# Nanobody loops against a HEPN domain protein

The starting design was a nanobody of 115 residues that had no settled position on its target, the Cthe-2314-like HEPN domain-containing protein from Flavobacterium. All structures, and all verdicts on whether binding rose, fell or held, were computed rather than measured.

The target sequence, possibly one domain of the protein: MTSLDKIYNHSFTLEMGDDLSTKDIDKENYTELEYYVNNTQFYFVHFLSLLSQLDNAVSLLNNFSYNKKNKISRGDHLTYNVENYMIRVVSVTDRLLQFINMAFYLKVDESKVNYKKIIDNPKIKNSTLETLYLELKQILNHYYNDRNSVVHRHSYANKELYRLQALYHTTLTERYIERNSAEEVKKLKYVRSQALKKFTEKVKLQFTETNEACFGIILQMLDILHEEYNSNKEKL

The starting nanobody: QLQLVESGGGLVQAGGSMRLSCAASRNFGIISMGWHRQAPGKQRELVAKIGSKKTNYADSVKGRFTISRDNTKNTVYLQMNSLKVEDTAVYYCAAFSFAGNLQYWGQGTQVTVSS

Predicted complex (target, then binder):
Amino acid sequence: MTSLDKIYNHSFTLEMGDDLSTKDIDKENYTELEYYVNNTQFYFVHFLSLLSQLDNAVSLLNNFSYNKKNKISRGDHLTYNVENYMIRVVSVTDRLLQFINMAFYLKVDESKVNYKKIIDNPKIKNSTLETLYLELKQILNHYYNDRNSVVHRHSYANKELYRLQALYHTTLTERYIERNSAEEVKKLKYVRSQALKKFTEKVKLQFTETNEACFGIILQMLDILHEEYNSNKEKL
Amino acid sequence: QLQLVESGGGLVQAGGSMRLSCAASRNFGIISMGWHRQAPGKQRELVAKIGSKKTNYADSVKGRFTISRDNTKNTVYLQMNSLKVEDTAVYYCAAFSFAGNLQYWGQGTQVTVSS
Repeated sequence: MTSLDKIYNHSFTLEMGDDLSTKDIDKENYTELEYYVNNTQFYFVHFLSLLSQLDNAVSLLNNFSYNKKNKISRGDHLTYNVENYMIRVVSVTDRLLQFINMAFYLKVDESKVNYKKIIDNPKIKNSTLETLYLELKQILNHYYNDRNSVVHRHSYANKELYRLQALYHTTLTERYIERNSAEEVKKLKYVRSQALKKFTEKVKLQFTETNEACFGIILQMLDILHEEYNSNKEKL
Repeated sequence: QLQLVESGGGLVQAGGSMRLSCAASRNFGIISMGWHRQAPGKQRELVAKIGSKKTNYADSVKGRFTISRDNTKNTVYLQMNSLKVEDTAVYYCAAFSFAGNLQYWGQGTQVTVSS
């Protein structure tokens, strides 16, 4: 059972399924308890969806089919997935703050949620939850510069990946094939296939290790968040 | 993408019984499953829902319908007893999942209860 499977089967996750509202939102007024449950569920589901996308990003790094409908090169597809992962993985901490805000019923407006407003709250400051959040942030620290570049400045800058993109864009064109022997074409196909395989294996290992470390910490956080959720359900 | 496949509908006499089944194509992120129905000229309504520990029923079917779930097969069942003509509807399987869309729907299966 993977760490992500353990998150899906966590008692808090299962309790969300049991707590799902049967009310028609458009036709009925919510009590404060129902508002709390429904909004905590919303941010929990969106947080879990992000984790699912991190697992999907690793799976999509290899073994996909290209056809005339999919006009993307293998190099471009790999670059797309690497950038997708970079953008999504650093969002884990921000999405988690939104979830903590709701689970602890801190009532910070969504647009104003940040580290300071959530982690400095007396319910969380100097707690195990703060410690786990900071551990998670430390794991993700390696990705922040790359994500900021991809979002604001330029595509993910990596020499190995640039060379791979060049191999798939500038070699084995119709012109190259016409001007070279079958043996030369075969050698070049082999070289770029091996370069693709090697880089894909490297990033797949790296992202898998990052995911496992993050999901392990998140599992521990879910225990704490589940206790707070049930405490608030009792009070409201 | 998650797909839901219903089976078991058809024609039944009033007072009879029928069992509906719904299989999910995978166990990815499903935390609740259930059934809704839509009678001609009416809005779709919840019939029954099952999570890990709790079930919910519409008042109109309490005591007559039983929902159950086989997590090893990702399948939900609706046992419908003491059927009435007003139970005639298209029955839709639903799954709540946090992976992708929040709620997934089957294609529907017709249940017709004759007097």

Residues are numbered sequentially along each chain, without an antibody numbering scheme.

## The binder's CDR1 and CDR2 loops

The first step paired G29F in CDR1 with K53R in CDR2, and it underperformed the start in silico. A flexible glycine became a bulky aromatic residue, and one positive side chain replaced another. Neither design could be placed reliably, so contacts offered no explanation. The start remained the running best.

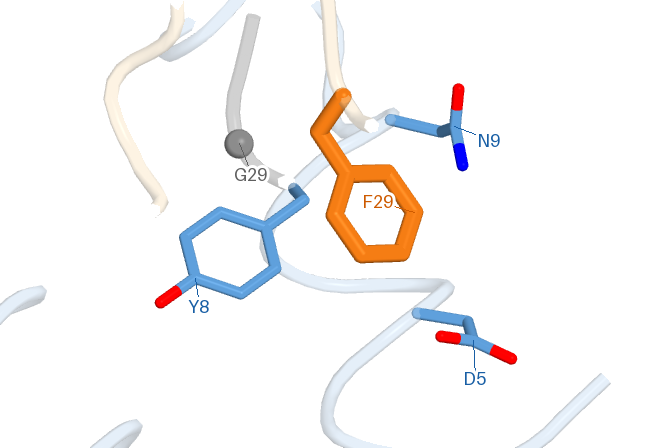
The G29F replacement, with the old residue in gray, the new side chain in orange, and the target's Asp5, Tyr8 and Asn9 in blue. The close-ups each come from a single predicted structure, whose polar contacts are dashed; the description keeps to bonds found in a majority of the models.

Next, F28T in CDR1 and G51T in CDR2 together gave a predicted loss. Threonine took the place of an aromatic ring in one loop and a glycine in the other. The placement was still uncertain, neither replacement could be singled out, and both were dropped.

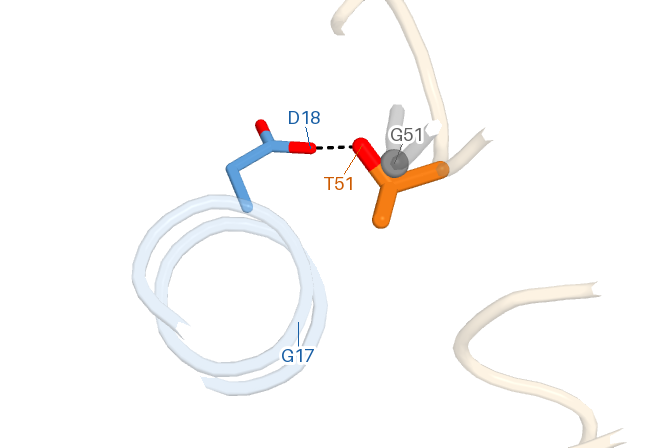
The G51T replacement, shown with the target's Gly17 and Asp18.

I31V, in CDR1, was predicted to be helpful. The nanobody now took up a definite position, with its Val31 resting against the target's Gly17. A glycine in a helix leaves the backbone exposed to close approach, and valine, one carbon smaller than isoleucine, may have let the loop settle there. This variant became the running best.

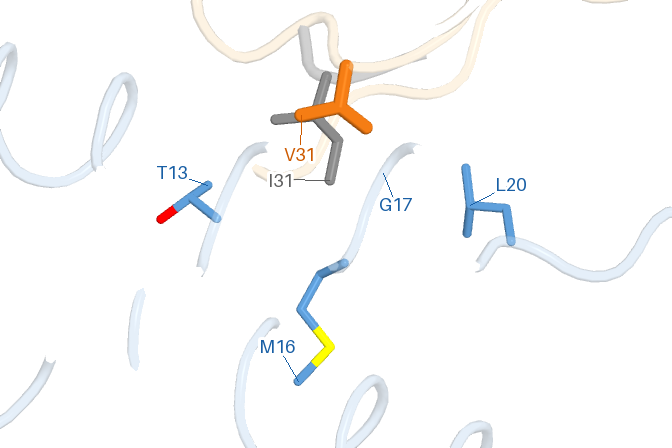
The I31V replacement among target residues Thr13, Met16, Gly17 and Leu20.

## The target's helices, from Tyr8 to Leu48

F98S, in CDR3, brought a large predicted loss. In the running best, the binder's Phe98 lay against the target's Thr13, Met16, Leu20, Phe44, Val45 and Leu48, a mostly hydrophobic patch spanning neighboring helices. With serine, the model no longer settled on a binding position. A small polar side chain probably could not cover that patch, and Phe98 stayed.

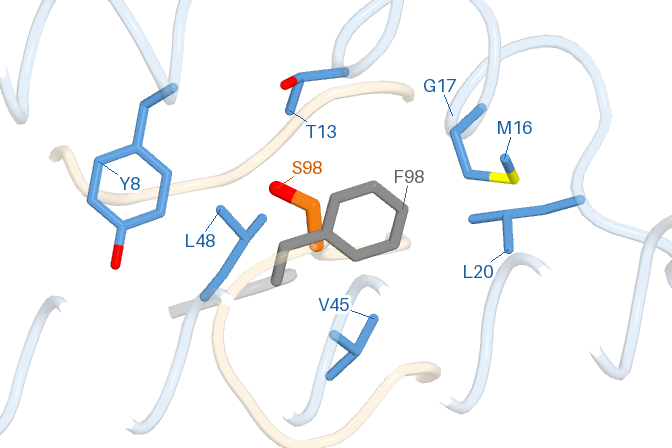
The F98S replacement, with target residues including Thr13, Met16, Leu20, Val45 and Leu48.

Back in CDR1, G29I was predicted to be very harmful. The binder's Gly29 had only grazed the target's Tyr8, and with isoleucine the whole placement became unreliable. There may have been too little room for a branched side chain, or the loop may have needed a shape that isoleucine disfavors. The running best kept its glycine.

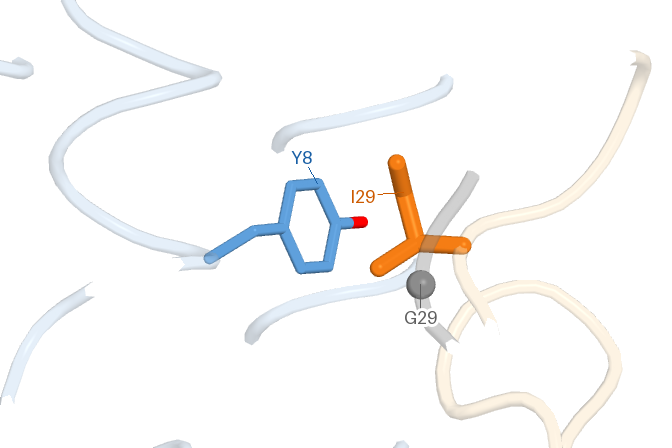
The G29I replacement beside the target's Tyr8.

K54Y in CDR2, combined with F98V in CDR3, underperformed by a wide margin in silico. The binder's Lys54 had formed a salt bridge with the target's Asp19, while leaning on Asp18 and hydrogen bonding to it through the backbone. Tyrosine removed the positive charge, and valine offered the hydrophobic patch much less surface than phenylalanine. Either could explain why the variant had no dependable placement, and neither was kept.

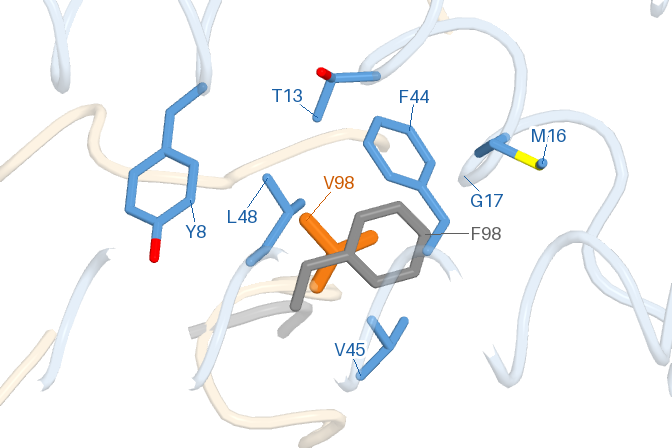
The F98V replacement, with target residues including Met16, Phe44, Val45 and Leu48.

## Around the target's Tyr8 and Asp18

F28I was predicted to be harmless, though no improvement. The binder's Phe28 had rested on the target's Tyr8, whereas isoleucine touched both Tyr8 and Asp5. Nearby, the backbone of the binder's Gly29 gained a hydrogen bond to the target's Asn9, and its Val31 reached the target's Thr13 and Leu14. These added contacts did not amount to a better design, so the running best was unchanged.

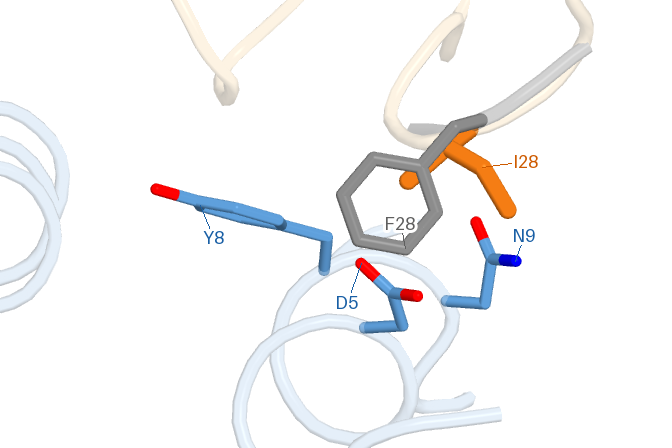
The F28I replacement near the target's Asp5, Tyr8 and Asn9, with the old binder laid onto the new pose.

F28L with K53F produced neither a predicted gain nor a loss. The binder's Leu28 only brushed the target's Asp5 and Tyr8. Its Phe53 kept the backbone hydrogen bond that lysine had made to the target's Asp18, and added packing against Leu14, Glu15 and Asp18. A looser fit in one loop may have offset a closer fit in the other, or both may have mattered little. The pair was not carried forward.

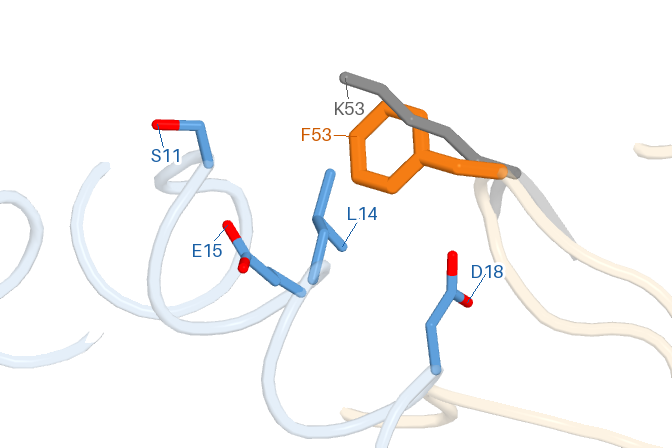
The K53F replacement, shown with the target's Ser11, Leu14, Glu15 and Asp18.

Combining K53R with A99P in CDR3 led to a large predicted loss. The binder's Ala99 had sat against the target's Tyr8, and the backbone of its Lys53 had bonded to the target's Asp18, but the variant could not be positioned with confidence. Proline restricts the backbone and removes an amide hydrogen, so it may have distorted CDR3, although its effect could not be separated from arginine's. Both were discarded.

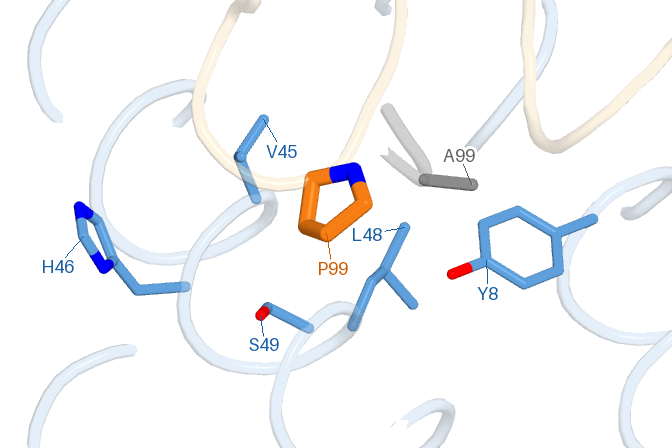
The A99P replacement near the target's Tyr8, Val45, His46, Leu48 and Ser49, with the variant laid onto the earlier design's pose.

## The target's Leu20 and its neighbors

S32L, in CDR1, outperformed the running best in silico. Serine had scarcely reached the target's Leu20, a loop residue, whereas leucine packed against it, a hydrophobic pairing that plausibly explains the gain. Elsewhere, the backbone of the binder's Ala99 gained a hydrogen bond to the target's Ser49. The binder's Lys54 lost its salt bridge to the target's Asp19, and its Phe98 lost touch with the target's Thr13. Leu32 joined Val31 in the running best.

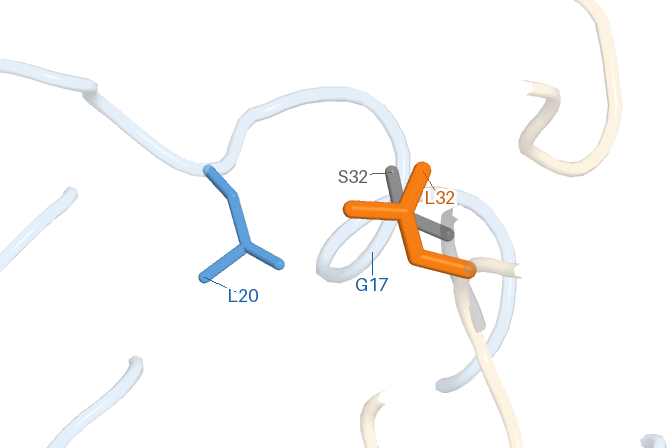
The S32L replacement beside the target's Gly17 and Leu20.

F98W was predicted to be strongly harmful. The binder's Phe98 had been nestled among the target's Met16, Gly17, Leu20, Phe44 and Val45, and with tryptophan no trustworthy arrangement emerged. Since both serine and this larger ring fared badly, the site probably selected for size and shape as well as hydrophobicity. Phenylalanine was retained.

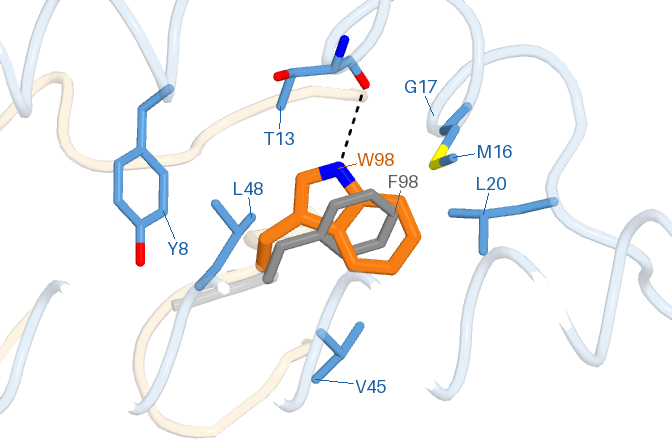
The F98W replacement, with target residues including Met16, Gly17, Leu20 and Val45.

The step joining K53A in CDR2 to F96H in CDR3 came out as a predicted loss. The binder's Ala53 preserved the backbone hydrogen bond to the target's Asp18, and its His96 still lay against the target's Leu20. However, the bond from the binder's Ala99 to the target's Ser49 disappeared. The more polar histidine may have been a poorer partner for leucine, but neither replacement was tested alone. The running best stood.

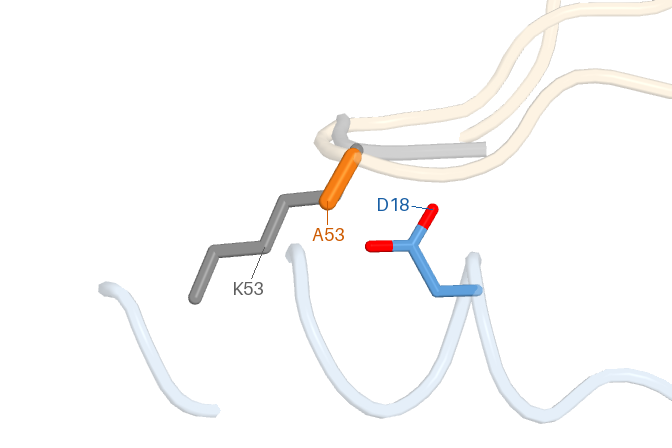
The K53A replacement beside the target's Asp18.

## Contacts at the target's Tyr8, Leu14 and Val45

G29A in CDR1 and S52G in CDR2 together delivered a predicted gain. The binder's Ala29 packed against the target's Tyr8, which glycine had only skimmed. Its Ser52 had rested on the target's Leu14, whereas Gly52 made a backbone-to-backbone hydrogen bond with that residue and kept the backbone bond to Asp18. A methyl group may have fitted where larger groups did not, and glycine may have let CDR2 approach more closely, but the credit belonged to the pair.

The surroundings shifted too. The binder's Asn27 traded hydrogen bonding with the target's Asn9 for Asp5, and its Phe28 settled back onto the target's Tyr8. Its Phe96 and Phe98 gave up contact with the target's Leu20 and Gly17, respectively. Both replacements entered the running best.

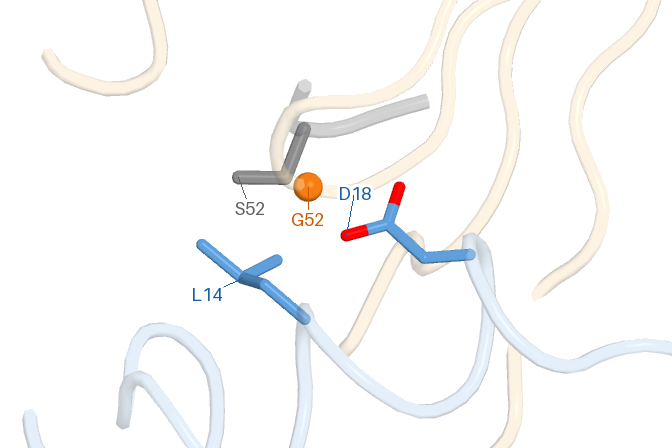
The S52G replacement, shown with the target's Leu14 and Asp18.

K53R alongside N101F in CDR3 underperformed severely in silico. The binder's Arg53 held the same backbone bond to the target's Asp18. Its Asn101 had touched the target's Val45, and phenylalanine extended that contact to His46 and Ser49. Yet the binder lost a hydrogen bond from Asn27 to the target's Asp5, the bond from Ala99 to the target's Ser49, and the packing of Phe98 against the target's Phe44. The new ring may have displaced its neighbors, though arginine could have contributed. Neither was adopted.

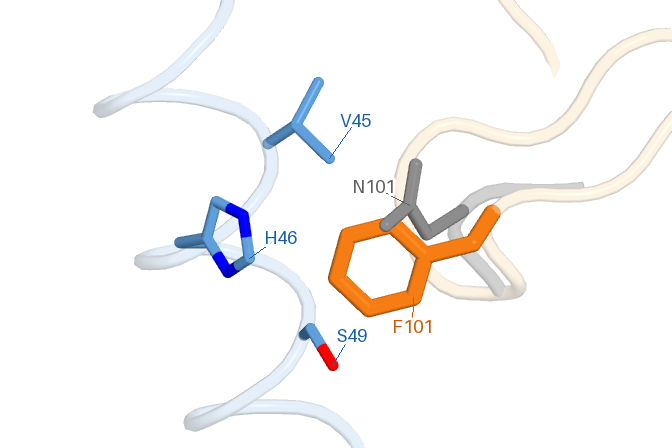
The N101F replacement near the target's Val45, His46 and Ser49.

## The interface as a whole

The best design overall carried G29A, I31V, S32L and S52G. It far outperformed the start in silico, and its interface was modelled with confidence.

Its sequence: QLQLVESGGGLVQAGGSMRLSCAASRNFAIVLMGWHRQAPGKQRELVAKIGGKKTNYADSVKGRFTISRDNTKNTVYLQMNSLKVEDTAVYYCAAFSFAGNLQYWGQGTQVTVSS

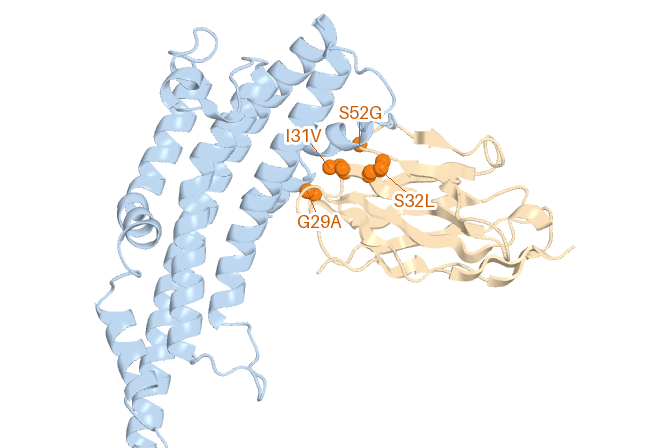
The whole final complex, with the target in pale blue, the binder in pale orange, and side chains that differ from the start as orange spheres.

In CDR3, the predictions favored phenylalanine at position 98, set against the target's Met16, Gln41, Phe44, Val45 and Leu48. Beside it, the binder's Ala99 touched the target's Tyr8 and offered its backbone to Ser49 and Ser52.

In CDR1, they favored closely sized hydrophobic side chains: valine at 31 over the target's Thr13 and Gly17, and leucine at 32 against its Leu20. Binder residues 27 to 29 gathered around the target's Tyr8, with position 28 tolerating other hydrophobic groups. CDR2 held the target's Asp18 largely through the backbone of positions 52 to 54, and glycine at 52 was favored in combination with alanine at 29.

The predictions argued most clearly against serine or tryptophan at 98 and isoleucine at 29. Histidine at 96, proline at 99, phenylalanine at 101 and arginine at 53 were also suspect, though seen only in pairs. Overall, they favored side chains that fitted the target's hydrophobic surface while leaving the binder's backbone free to make its hydrogen bonds.